# A helical minibinder against a DjlA N-terminal domain protein

The surface this binder covers has an exposed loop carrying aromatic side chains and, beside it, a helical face where leucines lie among glutamates. It belongs to the co-chaperone DjlA N-terminal domain-containing protein of Phascolarctobacterium succinatutens. The binder, 71 residues long, lays two helices across it.

Target sequence: MVNISEIYPNEAERVMFLRGLIRLAKADGVLEPEEVVFFDAAVQGLGVSVTVGAELRQILLDDIFTSPYLEMQFAKPAQGLFFVREAMLLCYADGEYSEEEQLEILSIATELNIPLKKIEEIESWVKAGVVWREAGDQLLEL

Starting binder: DKEEEKEKILKELEDLLWPGLKALRKIEKRIEEAKKDGDNEELLAFLKKEYPKTKKGTKSIYRLYKEVRDQ

Modelled complex:
């Protein structure tokens, strides 16, 4: 398991992660209340300052055509790859990994200089994980 | 051979995909810039109309890429 403190040691990287979540939440032009709940949980879990968290939350809630242009950048390739993996896990957990979210992840990957083949490898791993979890749940007869 | 032909098609589709993604980002950036420089209502209306069209085209390219990849 990757430790958040090791992968994102500075608040700047944690903020960058949250910028990516904002882009994904708004990818289909509709912000659902559930996505705000997920965003708030991520702010708390990443431990960004209250002021920074509030500023990012305002961007999330702003109309898509009012929002600032949010560019993605990480100093280390592993930080970008971690973002992509976690973003996909979140999209799949929602049960609605839309084509709009897929395109937004590809757009972010371009900004992070992540080749398409790597994105496909990560996605395959995420999909296998979903299948594995579902099989495990079936053993519990729920 | 068949695998070599598939890889050529995937490369061609990838070469169409990246310009589509770049175009979407350019439109988003132009929208932000137009708002900062004061309202240019005609430009904003044009960009807001073109964005979904460009997105639909880019989605179609990616959908086809995935279909070829998975055959």
């Amino acid at each position: 398991m990757v430790n958040i403190s090791e992968i994102y040691p500075n608040e700047a990287e944690r903020v960058m992660f949250l910028r990516g979540l904002i882009r994904l939440a708004k990818a289909d032009g509709v912000l659902e209340p559930e996505e705000v709940v997920f965003f708030d949980a991520a702010v708390q879990g990443l431990g960004v300052s209250v002021t920074v968290g509030a500023e990012l939350r305002q961007i999330l809630l702003d109309d898509i055509f009012t929002s600032p242009y949010l560019e993605m950048q990480f100093a280390k390739p592993a930080q970008g790859l971690f973002f992509v993996r976690e973003a996909m896990l979140l999209c799949y957990a929602d049960g609605e990994y839309s084509e709009e979210e897929q395109l937004e992840i590809l757009s972010i990957a371009t900004e992070l200089n992540i080749p398409l083949k790597k994105i496909e490898e990560i996605e395959s791993w995420v999909k296998a994980g979903v299948v594995w979890r579902e099989a495990g749940d079936q053993l519990l007869e729920l | 051979d068949k695998e070599e032909e598939k890889e050529k098609i995937l490369k061609e589709l990838e070469d169409l995909l990246w310009p589509g993604l770049k175009a979407l980002r350019k439109i988003e950036k132009r929208i932000e810039e137009a708002k900062k420089d004061g309202d240019n209502e005609e430009l904003l209306a044009f960009l807001k109309k073109e964005y979904p069209k460009t997105k639909k085209g880019t989605k179609s390219i990616y959908r086809l890429y995935k279909e070829v990849r998975d055959q």

Every structure and every effect on binding described here comes from computational prediction, not from measurement. Each design applies one or two edits to the binder of the best design so far and is judged against it.

## The aromatic loop and the leucine patch

The first design carries p.Glu28Leu. In the binder's first helix, Glu28 rests against target Tyr69, with its negative charge near target Glu104. Predicted affinity increases, and this becomes the best design so far. Leu28 keeps the tyrosine contact and also reaches target Ile64 and Phe65, while binder Tyr51 settles against Ile64. The gain probably comes from replacing a repelled carboxylate with a side chain suited to a hydrophobic loop.

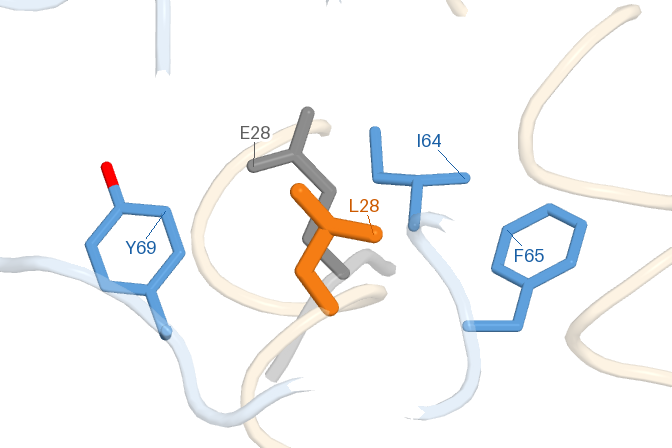
The p.Glu28Leu edit beside target Ile64, Phe65 and Tyr69, with the old side chain gray, the new one orange and target residues blue. The close-ups each come from a single predicted structure, whose polar contacts are dashed; the text counts only contacts that most of the models share.

Next, p.Leu21Ala is paired with p.Lys55Met. Binder Leu21 lies across target Leu103, Leu106 and Ser107, and Lys55, in the second helix, hydrogen-bonds to the backbone of target Ala27. The design is far inferior by the score and is dropped. Ala21 reaches only Ser107, and Met55 just grazes Leu103. An underfilled hydrophobic patch and a lost hydrogen bond are both plausible costs, but the pairing cannot separate them.

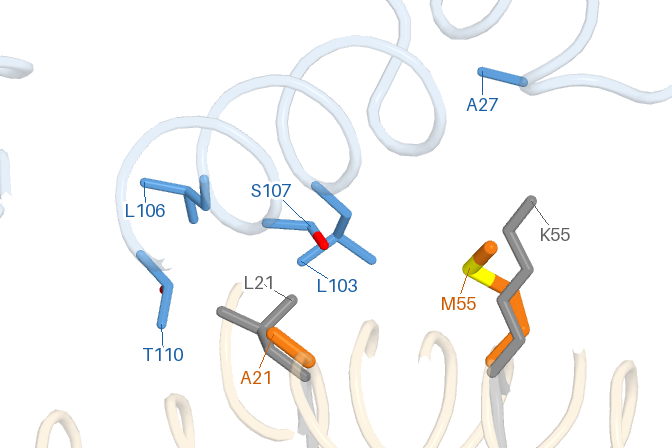
The p.Leu21Ala and p.Lys55Met edits with target Ala27, Leu103, Leu106, Ser107 and Thr110.

Another design combines p.Trp18Met with p.Leu21Val. Binder Trp18 covers target Thr110 and Leu116, one helical turn from Leu21 on the leucine patch. The pair outperforms in silico, so both edits join Leu28 in the best design so far. Met18 touches target Leu106 and Leu116, Val21 retains Leu106 and Ser107, and binder Leu17 now meets Leu106 too. Smaller hydrophobic side chains may let the helix sit more snugly around that leucine, though neither edit can be credited alone.

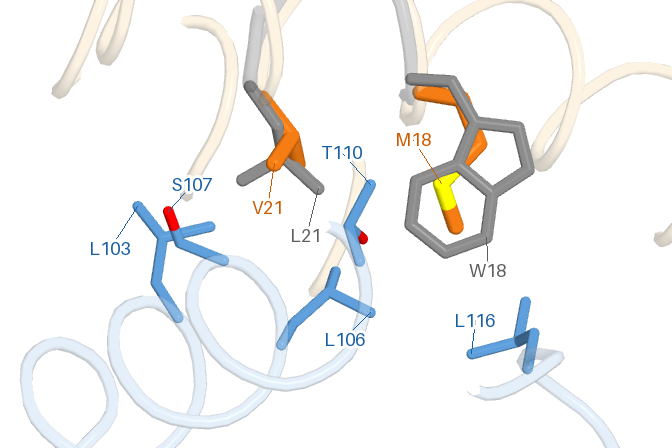
The p.Trp18Met and p.Leu21Val edits with target Leu103, Leu106, Ser107, Thr110 and Leu116.

## The rim of the interface

Near the end of the second helix, p.Arg69Tyr replaces an arginine that forms salt bridges with target Glu120 and Glu123 but also sits near the positive target Lys127. Predicted affinity is essentially unchanged, and the arginine stays. The binder's new tyrosine still leans on Glu120, while hydrogen bonds from binder Tyr65 to Glu120 and from binder Lys66 to target Gln102 disappear. Relief from repulsion and a new salt bridge between binder Glu7 and target Lys117 may offset the losses.

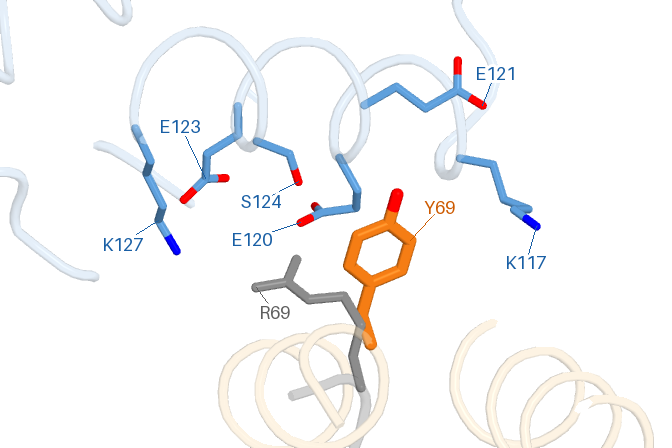
The p.Arg69Tyr edit with target Lys117, Glu120, Glu121, Glu123, Ser124 and Lys127.

At the opposite end of the interface, p.Lys35Thr removes a lysine that hydrogen-bonds to the backbone of target Phe65. The calculation has no real preference, so the edit is not kept. Thr35 only brushes the phenylalanine, which suggests that this peripheral hydrogen bond is worth little, perhaps because water can replace it.

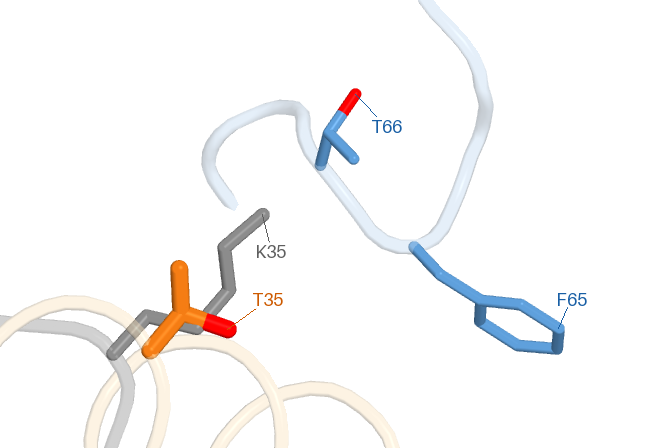
The p.Lys35Thr edit beside target Phe65 and Thr66.

The same p.Lys35Thr edit then appears with p.Lys22Arg, at a binder position that makes no consistent contact with the target. This design is level by the score, and both lysines remain. Arg22 finds no lasting partner either, and Thr35 again skims target Phe65. Since the threonine alone is neutral, exchanging one positive side chain for another at position 22 appears neutral too.

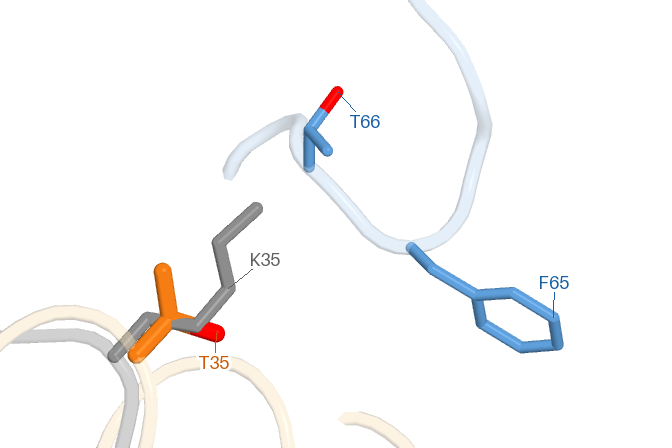
The p.Lys35Thr edit of the paired design, with target Phe65 and Thr66.

The following design joins p.Arg25His to p.Lys55Ile. Binder Arg25 spans target Tyr69 and Glu111, while Lys55 supplies the hydrogen bond to target Ala27. The combination is expected to hurt binding and is set aside. His25 keeps only Tyr69, Ile55 makes a glancing contact with target Leu103, and binder Glu32 loses its hydrogen bond to the Tyr69 backbone. Both edits remove a long, positive side chain facing an acidic surface, and either could account for the decline.

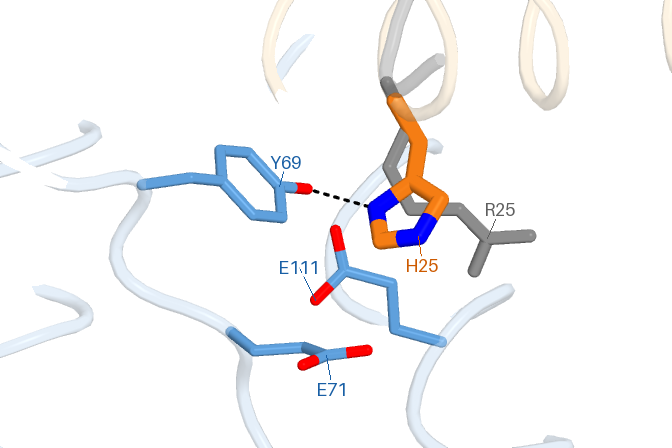
The p.Arg25His edit with target Tyr69, Glu71 and Glu111.

With p.Lys48Arg, the change falls on a second-helix lysine lying against target Phe65. The design performs about equally in silico and is not adopted. Arg48 makes the same contact, presumably because either long, positive side chain can rest along an aromatic ring.

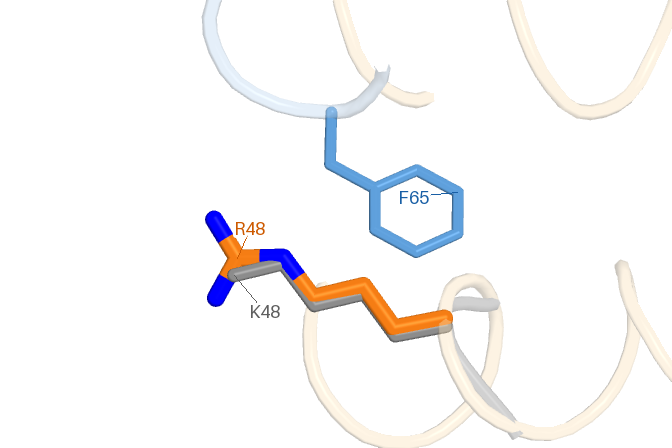
The p.Lys48Arg edit beside target Phe65.

## The central helical face and the neighboring loop

The p.Tyr62Leu edit takes away a binder ring that covers target Gln102, Leu103 and Leu106. Predicted affinity holds steady, and Tyr62 is retained. Leu62 touches target Glu99, Gln102 and Leu103 but leaves Leu106, while binder Arg25 gains a salt bridge to target Glu111. Hydrophobic coverage here seems to matter more than aromatic character.

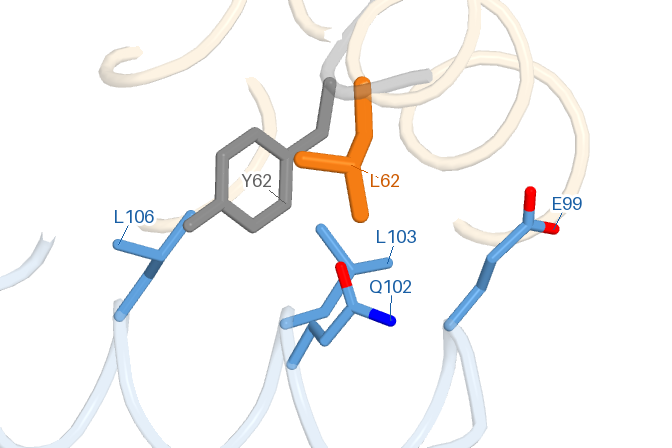
The p.Tyr62Leu edit with target Glu99, Gln102, Leu103 and Leu106.

In the first helix, p.Val21Phe enlarges the residue seated on target Leu106 and Ser107. The calculation disfavors it, so valine stays. Phe21 reaches further, adding target Leu103 and Thr110, but binder Leu17 loses Leu106 and binder Met18 loses target Leu116. The ring may prop its neighbors away from the surface, so a wider reach for one residue need not mean a better fit.

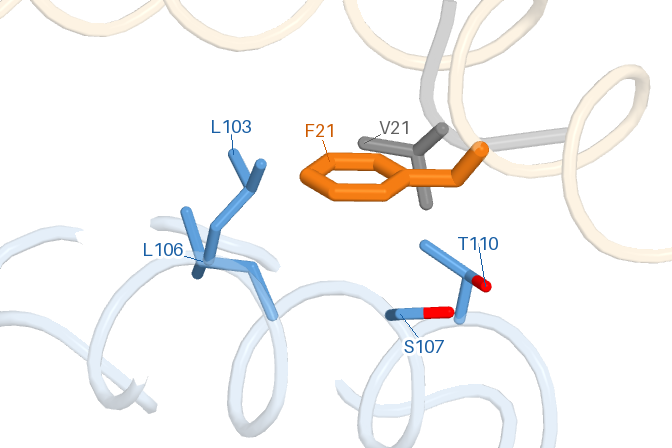
The p.Val21Phe edit with target Leu103, Leu106, Ser107 and Thr110.

Back at the loop, p.Leu28Val accompanies p.Glu32Lys. Binder Leu28 contacts target Ile64, Phe65 and Tyr69, and Glu32 lies on target Pro68 while hydrogen-bonding to the Tyr69 backbone. Predicted affinity decreases, and neither edit is carried forward. Val28 touches only Tyr69, and binder Tyr51 loses Ile64. Lys32 hydrogen-bonds to the backbone of target Ile64 and Ser67 instead, and contacts Ser67, Pro68 and Tyr69. Thinner hydrophobic coverage of the loop may be responsible, but so may the charge reversal.

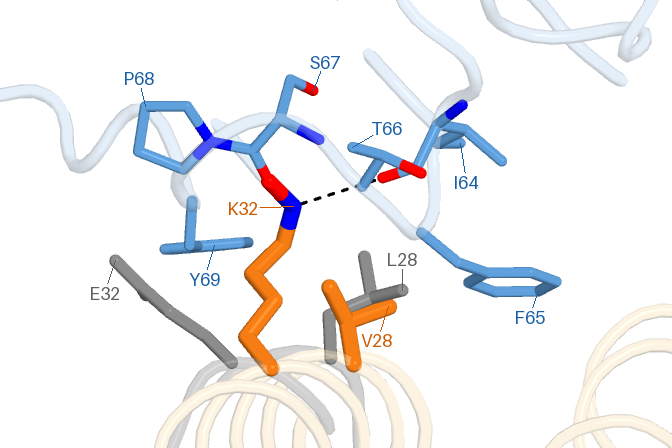
The p.Leu28Val and p.Glu32Lys edits along the target loop from Ile64 to Tyr69.

The p.Tyr62Trp edit puts a larger ring where the binder's tyrosine meets target Gln102, Leu103 and Leu106. It is expected neither to help nor to hurt, and is left out. Trp62 preserves those contacts and adds a hydrogen bond to Gln102, while binder Leu17 slips off Leu106. Together with the leucine result, this suggests a site that accepts sizeable hydrophobic side chains of quite different shapes.

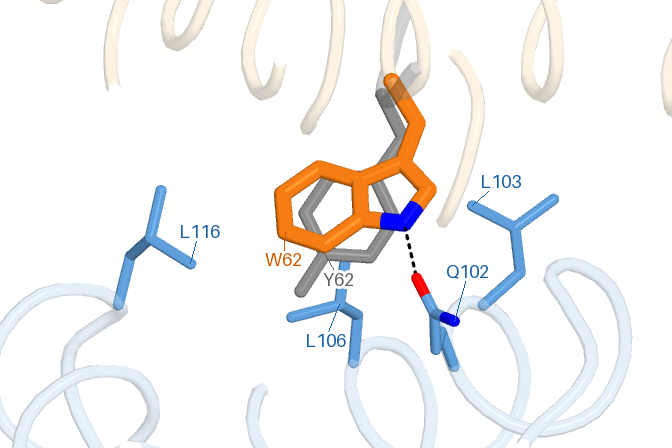
The p.Tyr62Trp edit with target Gln102, Leu103, Leu106 and Leu116.

## The acidic border and the loop backbone

One turn along the second helix, p.Lys66His replaces a lysine that hydrogen-bonds to target Gln102. The design underperforms in silico, and the lysine is kept. His66 makes only faint contact with target Glu123, and binder Tyr62 takes over the bond to Gln102. Lys66 also loses that bond in the p.Arg69Tyr design without a net penalty, so the loss of positive charge among the target's glutamates may be the better explanation.

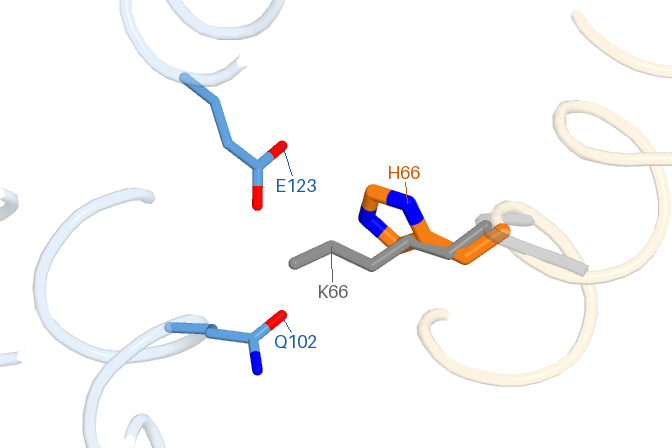
The p.Lys66His edit with target Gln102 and Glu123.

The p.Lys59Gln edit neutralizes a binder lysine that lies along target Glu99 and Glu100 and forms a salt bridge with the latter. By the score the two designs are comparable, so the best design so far stands. Gln59 contacts target Leu103 instead. The salt bridge appears dispensable, or the new contact makes up for it.

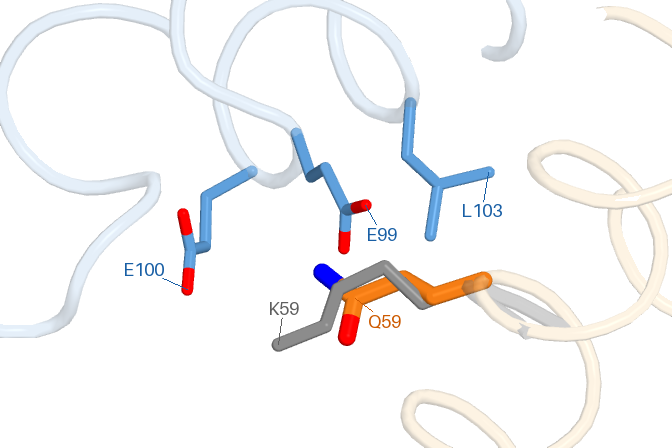
The p.Lys59Gln edit with target Glu99, Glu100 and Leu103.

At the same position, p.Lys59Arg keeps the charge that faces target Glu99 and Glu100. Predicted affinity decreases sharply, and the edit is discarded. Arg59 still bridges to Glu100, but the binder shifts on the target: its Met18 leaves target Leu116, and its Leu28 leaves target Ile64 and Phe65. Since glutamine is tolerated, the bulkier guanidinium group may demand a less favorable placement, although the local contacts do not explain so large a drop.

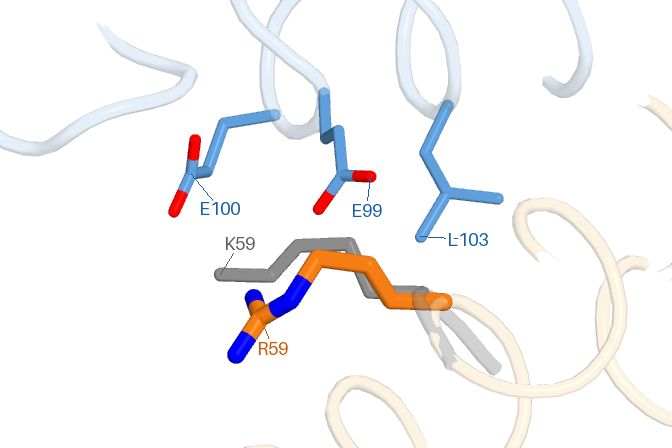
The p.Lys59Arg edit with target Glu99, Glu100 and Leu103.

Another design pairs p.Leu24Ile with p.Glu32Asn. Binder Leu24 only just reaches target Leu103, while Glu32 touches target Pro68 and bonds to the backbone of target Tyr69. The calculation rates the pair about even with the best design so far, which is retained. Ile24 remains marginal, and Asn32 preserves the backbone bond, so that bond seems not to need a charge. Binder Leu28 loses target Ile64 and Phe65 here without a net cost, possibly offset by a new salt bridge from binder Arg25 to target Glu71.

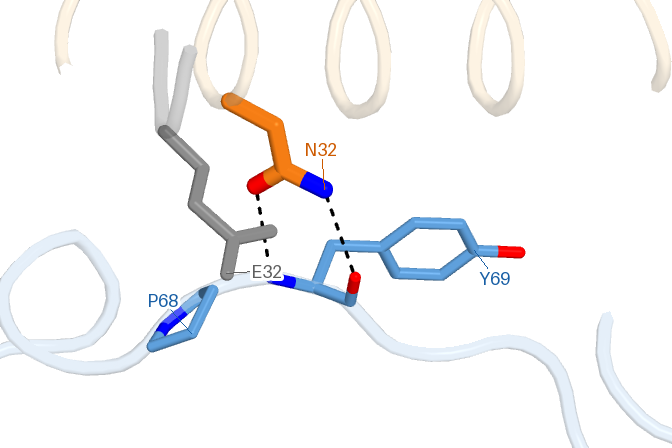
The p.Glu32Asn edit beside target Pro68 and Tyr69.

With p.Lys55Arg, arginine replaces the binder lysine bonded to the backbone of target Ala27. Predicted affinity hardly moves, and Lys55 stays. Arg55 keeps that bond, adds salt bridges to target Glu100 and Glu104, and touches target Leu103, which binder Thr58 gives up. The extra charge pairs may only repay the cost of shedding water and ordering a flexible side chain.

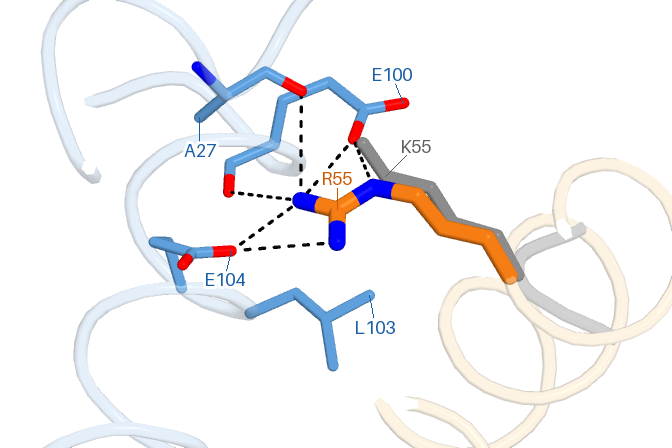
The p.Lys55Arg edit with target Ala27, Glu100, Leu103 and Glu104.

## Contacts at Leu103, Leu106, Phe65 and Glu99 of the target

The edits p.Leu17His and p.Thr58Ile come together. Binder Leu17 rests on target Leu106, and binder Thr58 on target Leu103. The design is strongly disfavored by the calculation and is dropped. The binder can no longer be placed reliably, so no new contacts can be read. A polar ring against a leucine, or crowding from the larger isoleucine, could each disturb the central patch.

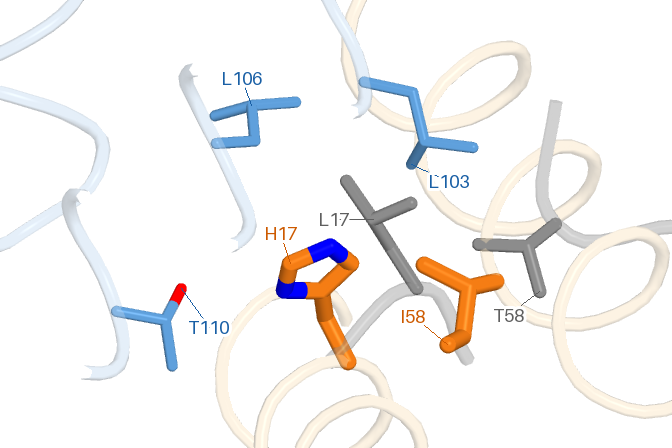
The p.Leu17His and p.Thr58Ile edits with target Leu103, Leu106 and Thr110.

The p.Ile31Asn edit is combined with p.Arg63Leu. Binder Ile31 lies against target Phe65, and binder Arg63 forms a salt bridge with target Glu99. The pair underperforms by a wide margin in silico and is not kept. Again the predicted arrangement is too uncertain to interpret. The edits put a polar group beside an aromatic ring and a hydrophobic one beside a carboxylate, and either mismatch might be responsible.

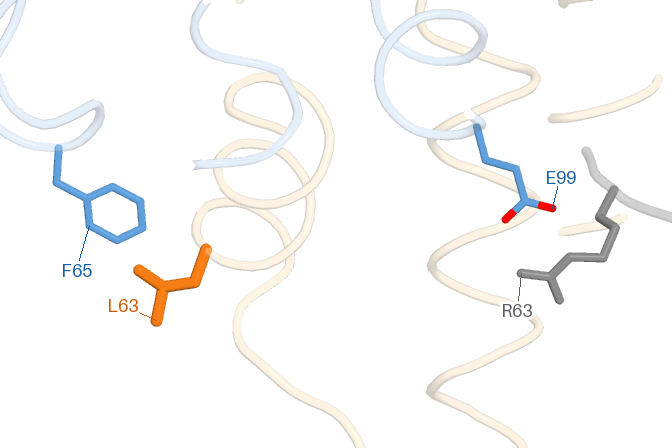
The p.Arg63Leu edit, laid onto the earlier design's pose, with target Phe65 and Glu99.

## What the target wants from a binder

The best design overall carries p.Trp18Met, p.Leu21Val and p.Glu28Leu. It is far superior to the starting binder by the score, and its interface is predicted with confidence.

Final binder: DKEEEKEKILKELEDLLMPGVKALRKILKRIEEAKKDGDNEELLAFLKKEYPKTKKGTKSIYRLYKEVRDQ

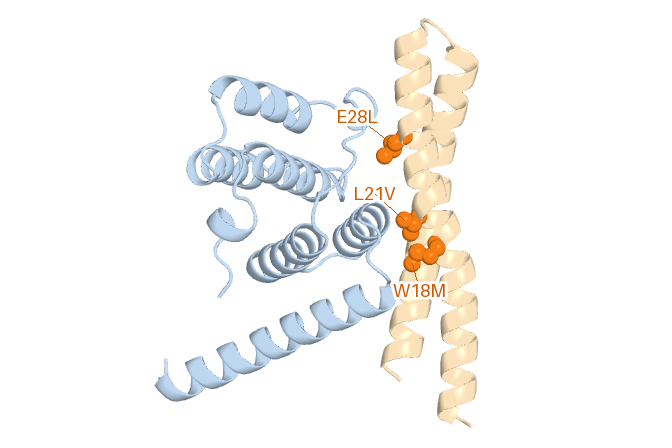
The whole final complex, with the target pale blue, the binder pale orange and the side chains that differ from the start as orange spheres.

The predictions favor hydrophobic coverage of two target regions. At the loop bearing Ile64, Phe65 and Tyr69, they prefer leucine to glutamate at binder position 28, alongside binder Ile31 and Tyr51. On the face formed by target Leu103, Leu106 and Leu116, they favor medium-sized side chains, with binder Met18 and Val21 beside Leu17 and Thr58. Binder position 62 accepts tyrosine, leucine or tryptophan.

Around these patches, the predictions favor keeping lysine at binder position 66 and, on the weaker evidence of paired edits, Arg25, Arg63 and a positive residue at 55. Additional salt bridges bring no reliable predicted gain. Binder positions 22, 35, 48 and 69 tolerate the replacements tried, and position 59 takes lysine or glutamine.

The clearest predicted liabilities are phenylalanine at binder position 21, arginine at 59, histidine at 66 and glutamate at 28. Alanine at 21, valine at 28 and polar residues at 17 or 31 also warrant caution, although each appears only alongside a second edit.